The target was a predicted transcriptional regulator from the FCB group.

Target sequence: MKLSPTEEELMNHLWKLKKAFMKDLLEEYSDPKPAATTISTLLKRMQDKEFVAYTSKGKSREYYPLVSKENYFSKHMKGLIKNFFNDSPAQFASFFTKKAEFTEAELEELREIIDGKLNKKK

Starting nanobody, numbered sequentially along the chain: QLQLVESGGGLVQAGGSMRLSCAASGSIINYLMGWHRQAPGKQRELVAAIDDEGTFYDDSVKGRFTISRDNTKNTVYLQMNSLKVEDTAVYYCARVEWYKFSYYAYWGQGTQVTVSS

Folding the sequences together gives this model.
Amino acid sequence: MKLSPTEEELMNHLWKLKKAFMKDLLEEYSDPKPAATTISTLLKRMQDKEFVAYTSKGKSREYYPLVSKENYFSKHMKGLIKNFFNDSPAQFASFFTKKAEFTEAELEELREIIDGKLNKKK
Amino acid sequence: QLQLVESGGGLVQAGGSMRLSCAASGSIINYLMGWHRQAPGKQRELVAAIDDEGTFYDDSVKGRFTISRDNTKNTVYLQMNSLKVEDTAVYYCARVEWYKFSYYAYWGQGTQVTVSS
């Protein structure tokens, strides 16, 4: 399962906060903020996709991620290398790292993926 | 939603030539465009790719296939020369980008290329 771009934006706020009520998530957005009903709809879709869950706290829901940011990145990067670049780190490296702004953590995860594929023979 | 439509496939004798086209309903500028193929019973594989900085060819097609693009027509081409029976496959056009946390890929429906001996 993959998040839509608007779901990824919300998910990124939740990854930053680690756990959050609706009001906390709304506060992460710049003005103009999305409607609360928009965020509720996104959270429902993300829950149905098993990316988020919640704990009930009285009448409110406290949401938390079921999938870490690192695991989401790693899964989709491995998918890209496998499905588009013939499972070849060399083909991927020649085209893709120039096109994206990766964080230091994402570059480290990418290095581990490439190292894993290169070490598969042993 | 971006649409990619391949055309130009068909039947050709070994040693022959064929040109595939991929018309995009939106811009191809600043994106990685690729031609993939899938032979019966095999996984889809990248054959050639092109972006603003250069081209790539799988070893099995180097010297025989040429990828090119016309950015004003949002169209990507694959010129296939010296065709071999093993080039028989459905050829798919793709547009790919990495955005934030995942990749986004758009695929055409494919065009059949059949090379007879």

All structures and effects on binding described here were computed rather than measured.

Round 1 changed F to L at position 56 and W to F at position 98 of the binder, and the pair was predicted to improve binding. In CDR2, L56 stayed against target Q91 and exchanged target F95 for F85. In CDR3, the smaller F98 kept target L80 and F96 and picked up F95, giving up F73, H76, M77 and F102. New hydrogen bonds linked binder D58, K100 and Y103 to target Q91, E8 and L80, respectively, while binder Y104 and W107 lost packing contacts. Neither mutation could be credited alone, and both entered the working design.

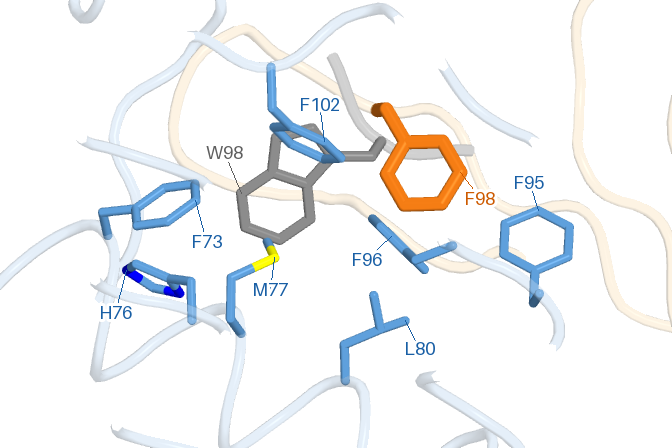
W (gray) to F (orange) at position 98, with target residues in blue, including F73, L80, F95 and F96. In every panel, a dashed line is a polar contact in that particular model; only those that persist from model to model count as bonds in the text.

In round 2, F to Y at position 101 with S to G at position 102 gave a poorer predicted binder. Y101 kept the ring's contacts with target E8, N12, W15, K69, Y72 and F73 and added a hydrogen bond to N12. Glycine retained the backbone bond to target E8 but lost the serine's side-chain bonds to E8 and Y72 and its packing against Y72 and H76. Those losses may have outweighed the new bond.

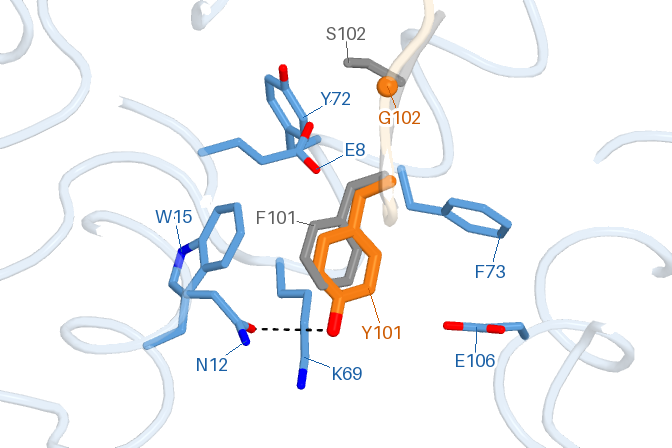
F to Y at position 101 and S to G at position 102, with target E8, N12, W15 and Y72.

Round 3 reverted L to F at position 56, which was expected to hurt. The ring lay against target Q91 and F95, whereas leucine had reached Q91 and F85. This single change suggested that the branched aliphatic side chain fitted better beside F85, and L56 was retained.

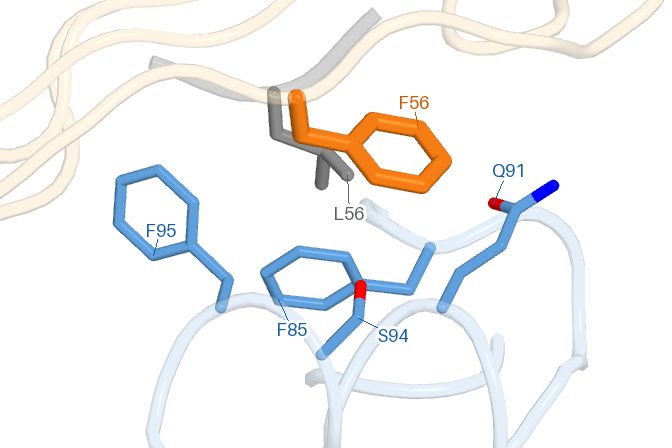
L to F at position 56, with target F85, Q91, S94 and F95.

Round 4 combined E to D at position 53 with S to G at position 102 and was predicted to impair binding severely. The variant could not be placed reliably on the target. In the working design, E53 had only grazed target K98, while S102 had hydrogen-bonded to target E8 and Y72. Losing the serine hydroxyl plausibly contributed, but the earlier contacts did not explain why this pair fared so badly.

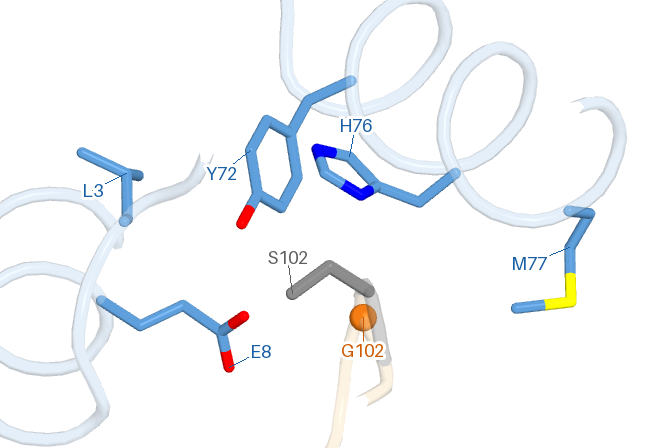
S to G at position 102, near target E8, Y72 and H76.

With D to H at position 58 and Y to S at position 103 in round 5, the modelled interface deteriorated sharply. No dependable binding geometry emerged. Binder D58 had hydrogen-bonded to target Q91, and binder Y103 had rested on target H76, G79 and L80 while bonding to the backbone of the latter two. Serine was probably too short to do the same, although either mutation could have driven the loss.

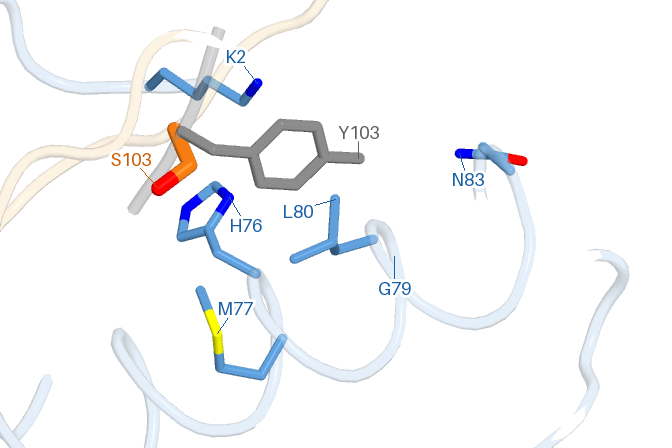
Y to S at position 103, with the variant superimposed on the earlier design's pose beside target H76, G79 and L80.

Round 6 introduced L to V at position 32 and L to D at position 56, producing a much poorer predicted binder. In CDR1, L32 had touched target F84, F85 and F95, but the shorter valine missed F85. Binder D56 left target F85 and Q91 for F95, and the bond from binder D58 to Q91 disappeared. New contacts from binder A49 and D51 to target F95 and K99 apparently could not offset uncovering F85 and placing a charge beside aromatic rings.

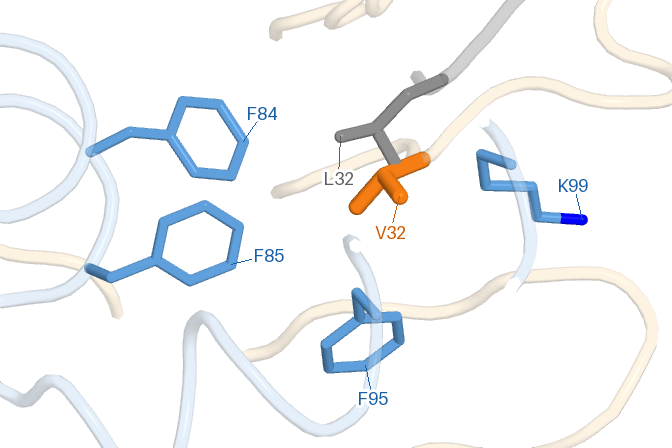
L to V at position 32, with target F84, F85, F95 and K99.

In round 7, L to Y at position 56 and F to L at position 101 were together expected to hurt greatly. Y56 hydrogen-bonded to target Q91 and met F95 instead of F85, while binder D58 lost its own bond to Q91. L101 kept most of the phenylalanine's neighbours, trading target N12 for E106. An aliphatic side chain may have suited target W15, Y72 and F73 less well than a ring, but the two effects were not separated.

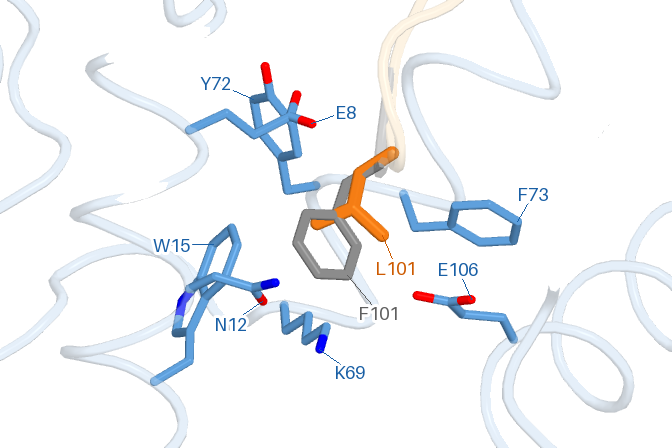
F to L at position 101, among target N12, W15, Y72, F73 and E106.

Round 8 changed only Y to V at position 103, and binding was predicted to be strongly impaired. The complex had no well-defined arrangement. Valine lacked both the ring that had covered target H76, G79 and L80 and the hydroxyl that had reached the backbone of that helix, suggesting that the tyrosine served as an anchor.

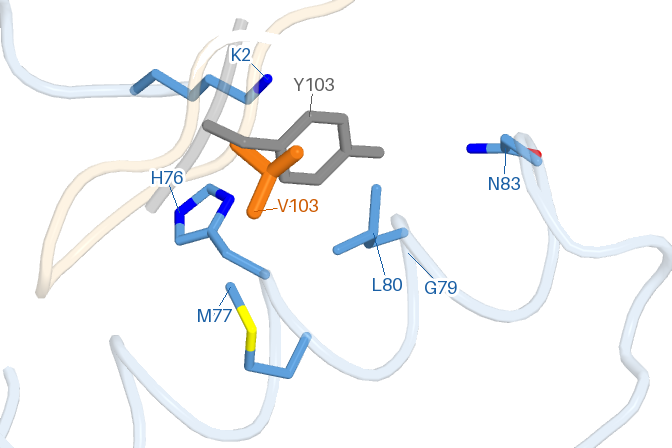
Y to V at position 103, with the variant overlaid on the earlier design's pose near target H76, G79, L80 and N83.

Y to D at position 104, in round 9, yielded a better predicted binder. The tyrosine had made only marginal contact with target K2, whereas aspartate formed a salt bridge with it. Binder S102 also gained contact with K2 but lost its hydrogen bond to target Y72, and binder Y103 lost its packing against target H76. Pairing the lysine with an opposite charge appeared to outweigh these losses, and D104 joined the working design.

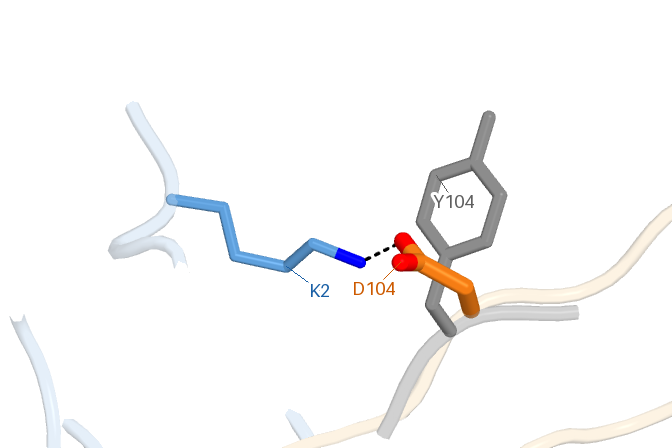
Y to D at position 104, beside target K2.

Round 10 tested Y to L at position 103, which was expected to hurt badly. The nanobody no longer had a reliable placement. Tyrosine had lain against target G79 and L80 and hydrogen-bonded to the L80 backbone. Since leucine, like valine, could not replace it, hydrophobicity alone seemed insufficient here.

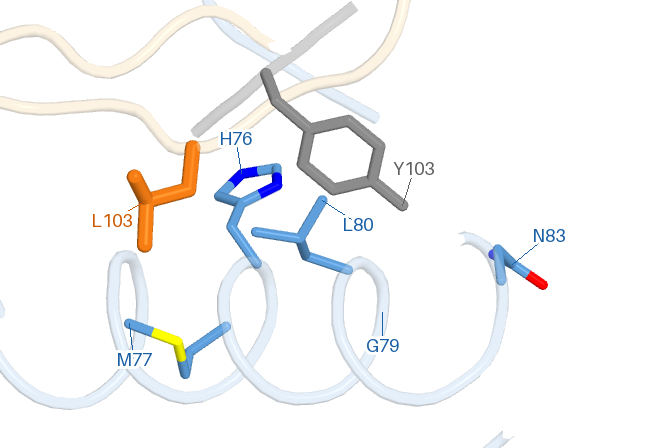
Y to L at position 103, with target H76, G79, L80 and N83.

Round 11 paired K to L at position 100 with A to L at position 105, and the modelled interface improved. L100 preserved the backbone hydrogen bond to target E8. A105 had lacked a stable partner, but L105 reached target N83 and F84. Binder A94, V96 and Y103 also gained packing against target F84, L80 and H76, respectively. Fuller burial of this largely hydrophobic helix face was a plausible cause, though neither mutation was tested alone. Both were carried forward.

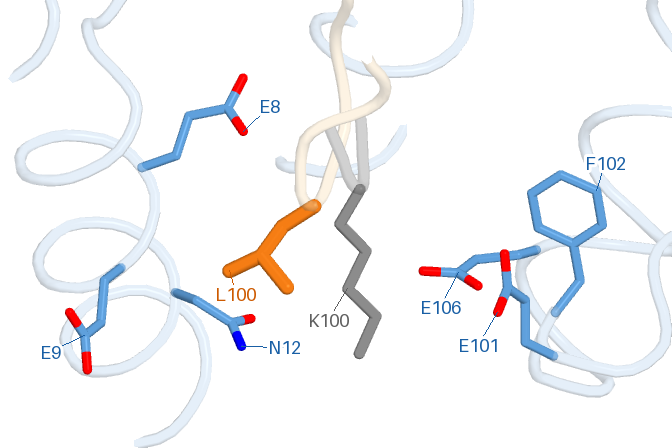
K to L at position 100, near target E8, E9, N12 and F102.

In round 12, L to K at position 32 and Y to G at position 99 were predicted to impair binding heavily. No trustworthy model of the complex resulted. L32 had sat among target F84, F85 and F95, and binder Y99 had leaned on target P5. Lysine would be costly to bury among phenylalanines, and glycine could have loosened CDR3 as well as removing the proline contact.

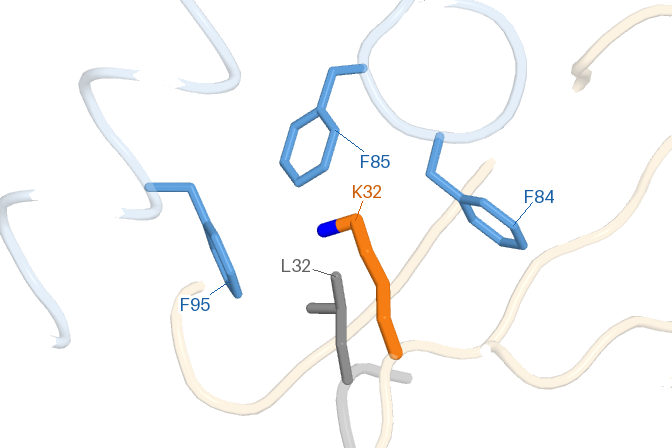
L to K at position 32, with target F84, F85 and F95.

Round 13 made D to W at position 51 and F to Y at position 101, giving a poorer predicted binder. D51 had only brushed target F95 and K99, whereas tryptophan packed against F85 and F95. Y101 again hydrogen-bonded to target N12, and it exchanged packing on E8 for L110. In the binder framework, H36 moved its hydrogen bond from the backbone of target F84 to that of N83, and L46 lost its contact with target F85 and its bond to N86. The bulky tryptophan may have gained its contacts at the framework's expense.

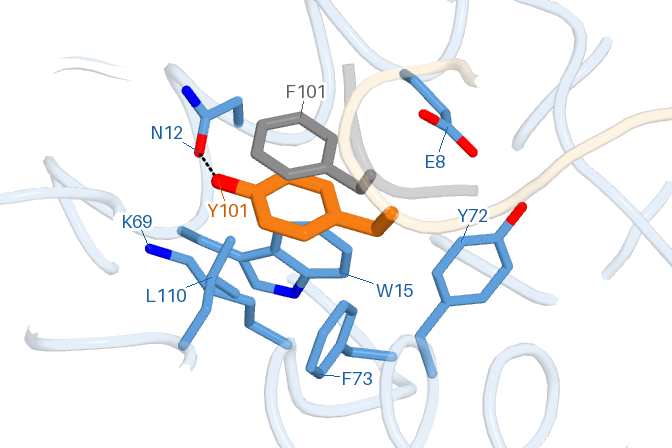
F to Y at position 101, among target N12, W15, Y72, F73 and L110.

When round 14 changed E to S at position 53 and S to N at position 102, the modelled interface deteriorated. Position 53 remained at the fringe, scarcely meeting target K98. N102 kept the packing against target K2, Y72 and H76 and hydrogen-bonded to the latter two, but the side-chain bond to target E8 was lost. As with glycine, the result was consistent with a preference for serine's bond to E8, without isolating it.

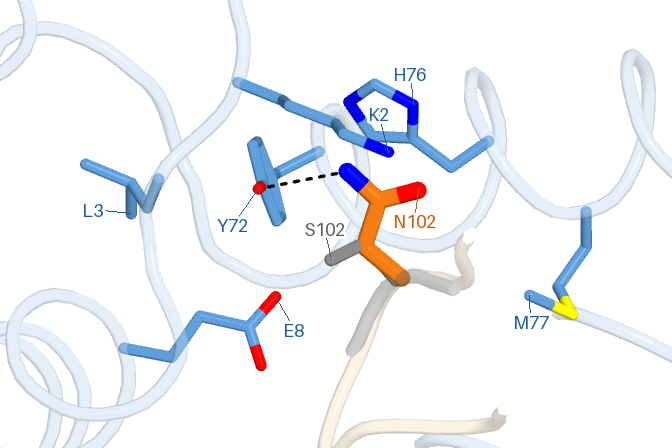
S to N at position 102, with target K2, E8, Y72 and H76.

Round 15 brought G to F at position 34 and D to A at position 58, a combination expected to hurt substantially. Glycine had hardly touched target F84, while the new ring packed against F84 and F85. Binder L32 lost both of those partners and binder L46 lost F84, although binder W107 gained it. Alanine also removed the hydrogen bond to target Q91. The ring seemed to displace existing packing, but its share of the loss was unresolved.

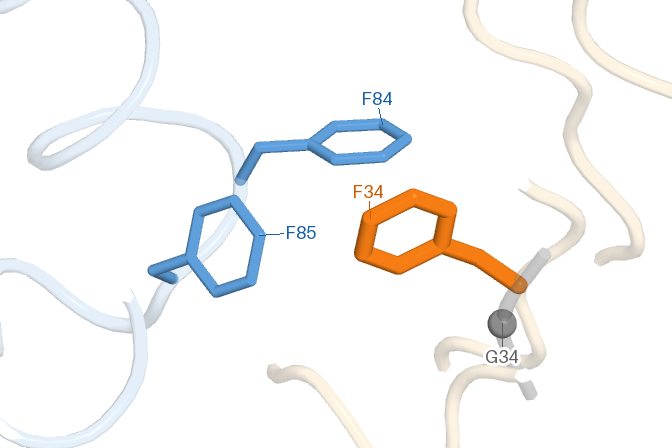
G to F at position 34, beside target F84 and F85.

In round 16, L to E at position 32 with A to Y at position 94 made a far poorer predicted binder. Its position on the target was uncertain. Both original residues had contacted target F84, and L32 had also met F85 and F95. A carboxylate probably suited this aromatic patch poorly, and tyrosine may have been too large for the space that alanine had occupied.

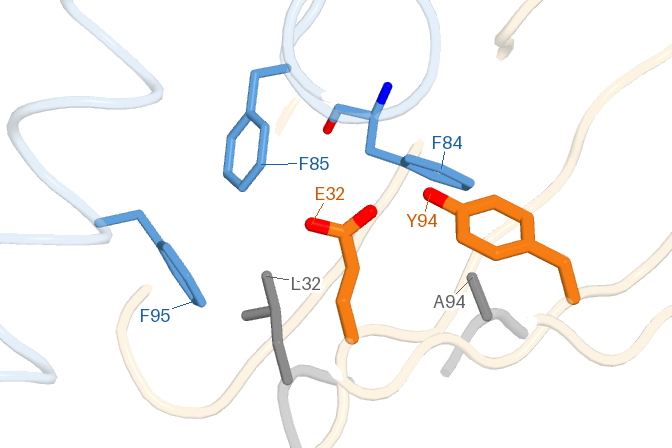
L to E at position 32 and A to Y at position 94, with target F84, F85 and F95.

The working design from round 11 was the best of the series, a far better predicted binder than the start, with a confidently modelled interface. It carried F to L at position 56, W to F at position 98, K to L at position 100, Y to D at position 104 and A to L at position 105.

Final sequence: QLQLVESGGGLVQAGGSMRLSCAASGSIINYLMGWHRQAPGKQRELVAAIDDEGTLYDDSVKGRFTISRDNTKNTVYLQMNSLKVEDTAVYYCARVEFYLFSYDLYWGQGTQVTVSS

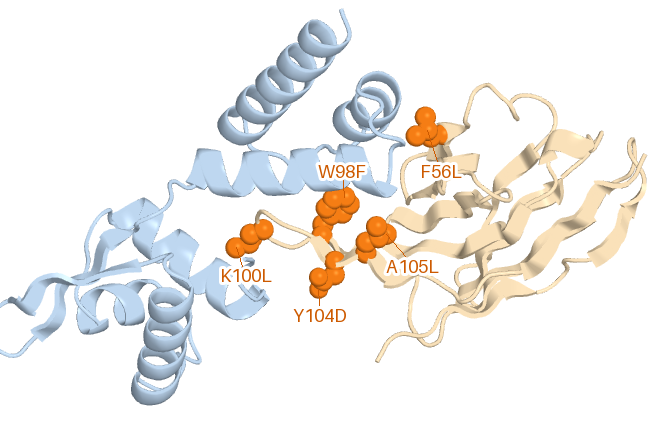
The whole final complex, with the target in pale blue, the binder in pale orange and side chains that differ from the start as orange spheres.

Overall, the predictions favored moderately sized hydrophobic side chains over target L80, F84, F85 and F95, supplied by binder L32, L46, L56, V96, F98 and L105, with small residues left at positions 34 and 94. Hydrogen bonds from binder H36 to the target F84 backbone and from binder D58 to target Q91 bordered this patch. In CDR3, they favored phenylalanine at position 101 against target W15, Y72 and F73, serine at 102 bonded to target E8, and aspartate at 104 opposite target K2. The clearest preference was for tyrosine at 103, with its ring on the target helix and its hydroxyl bonded to the backbone.

The predictions disfavored smaller or aliphatic replacements at position 103 and phenylalanine at 56. On the weaker evidence of paired mutations, they also argued against charges at 32 or 56, bulky rings at 34, 51 or 94, and replacing binder D58, F101 or S102. Added contacts were no guarantee of better predicted binding, particularly where they disturbed the existing fit around target F84 and F85.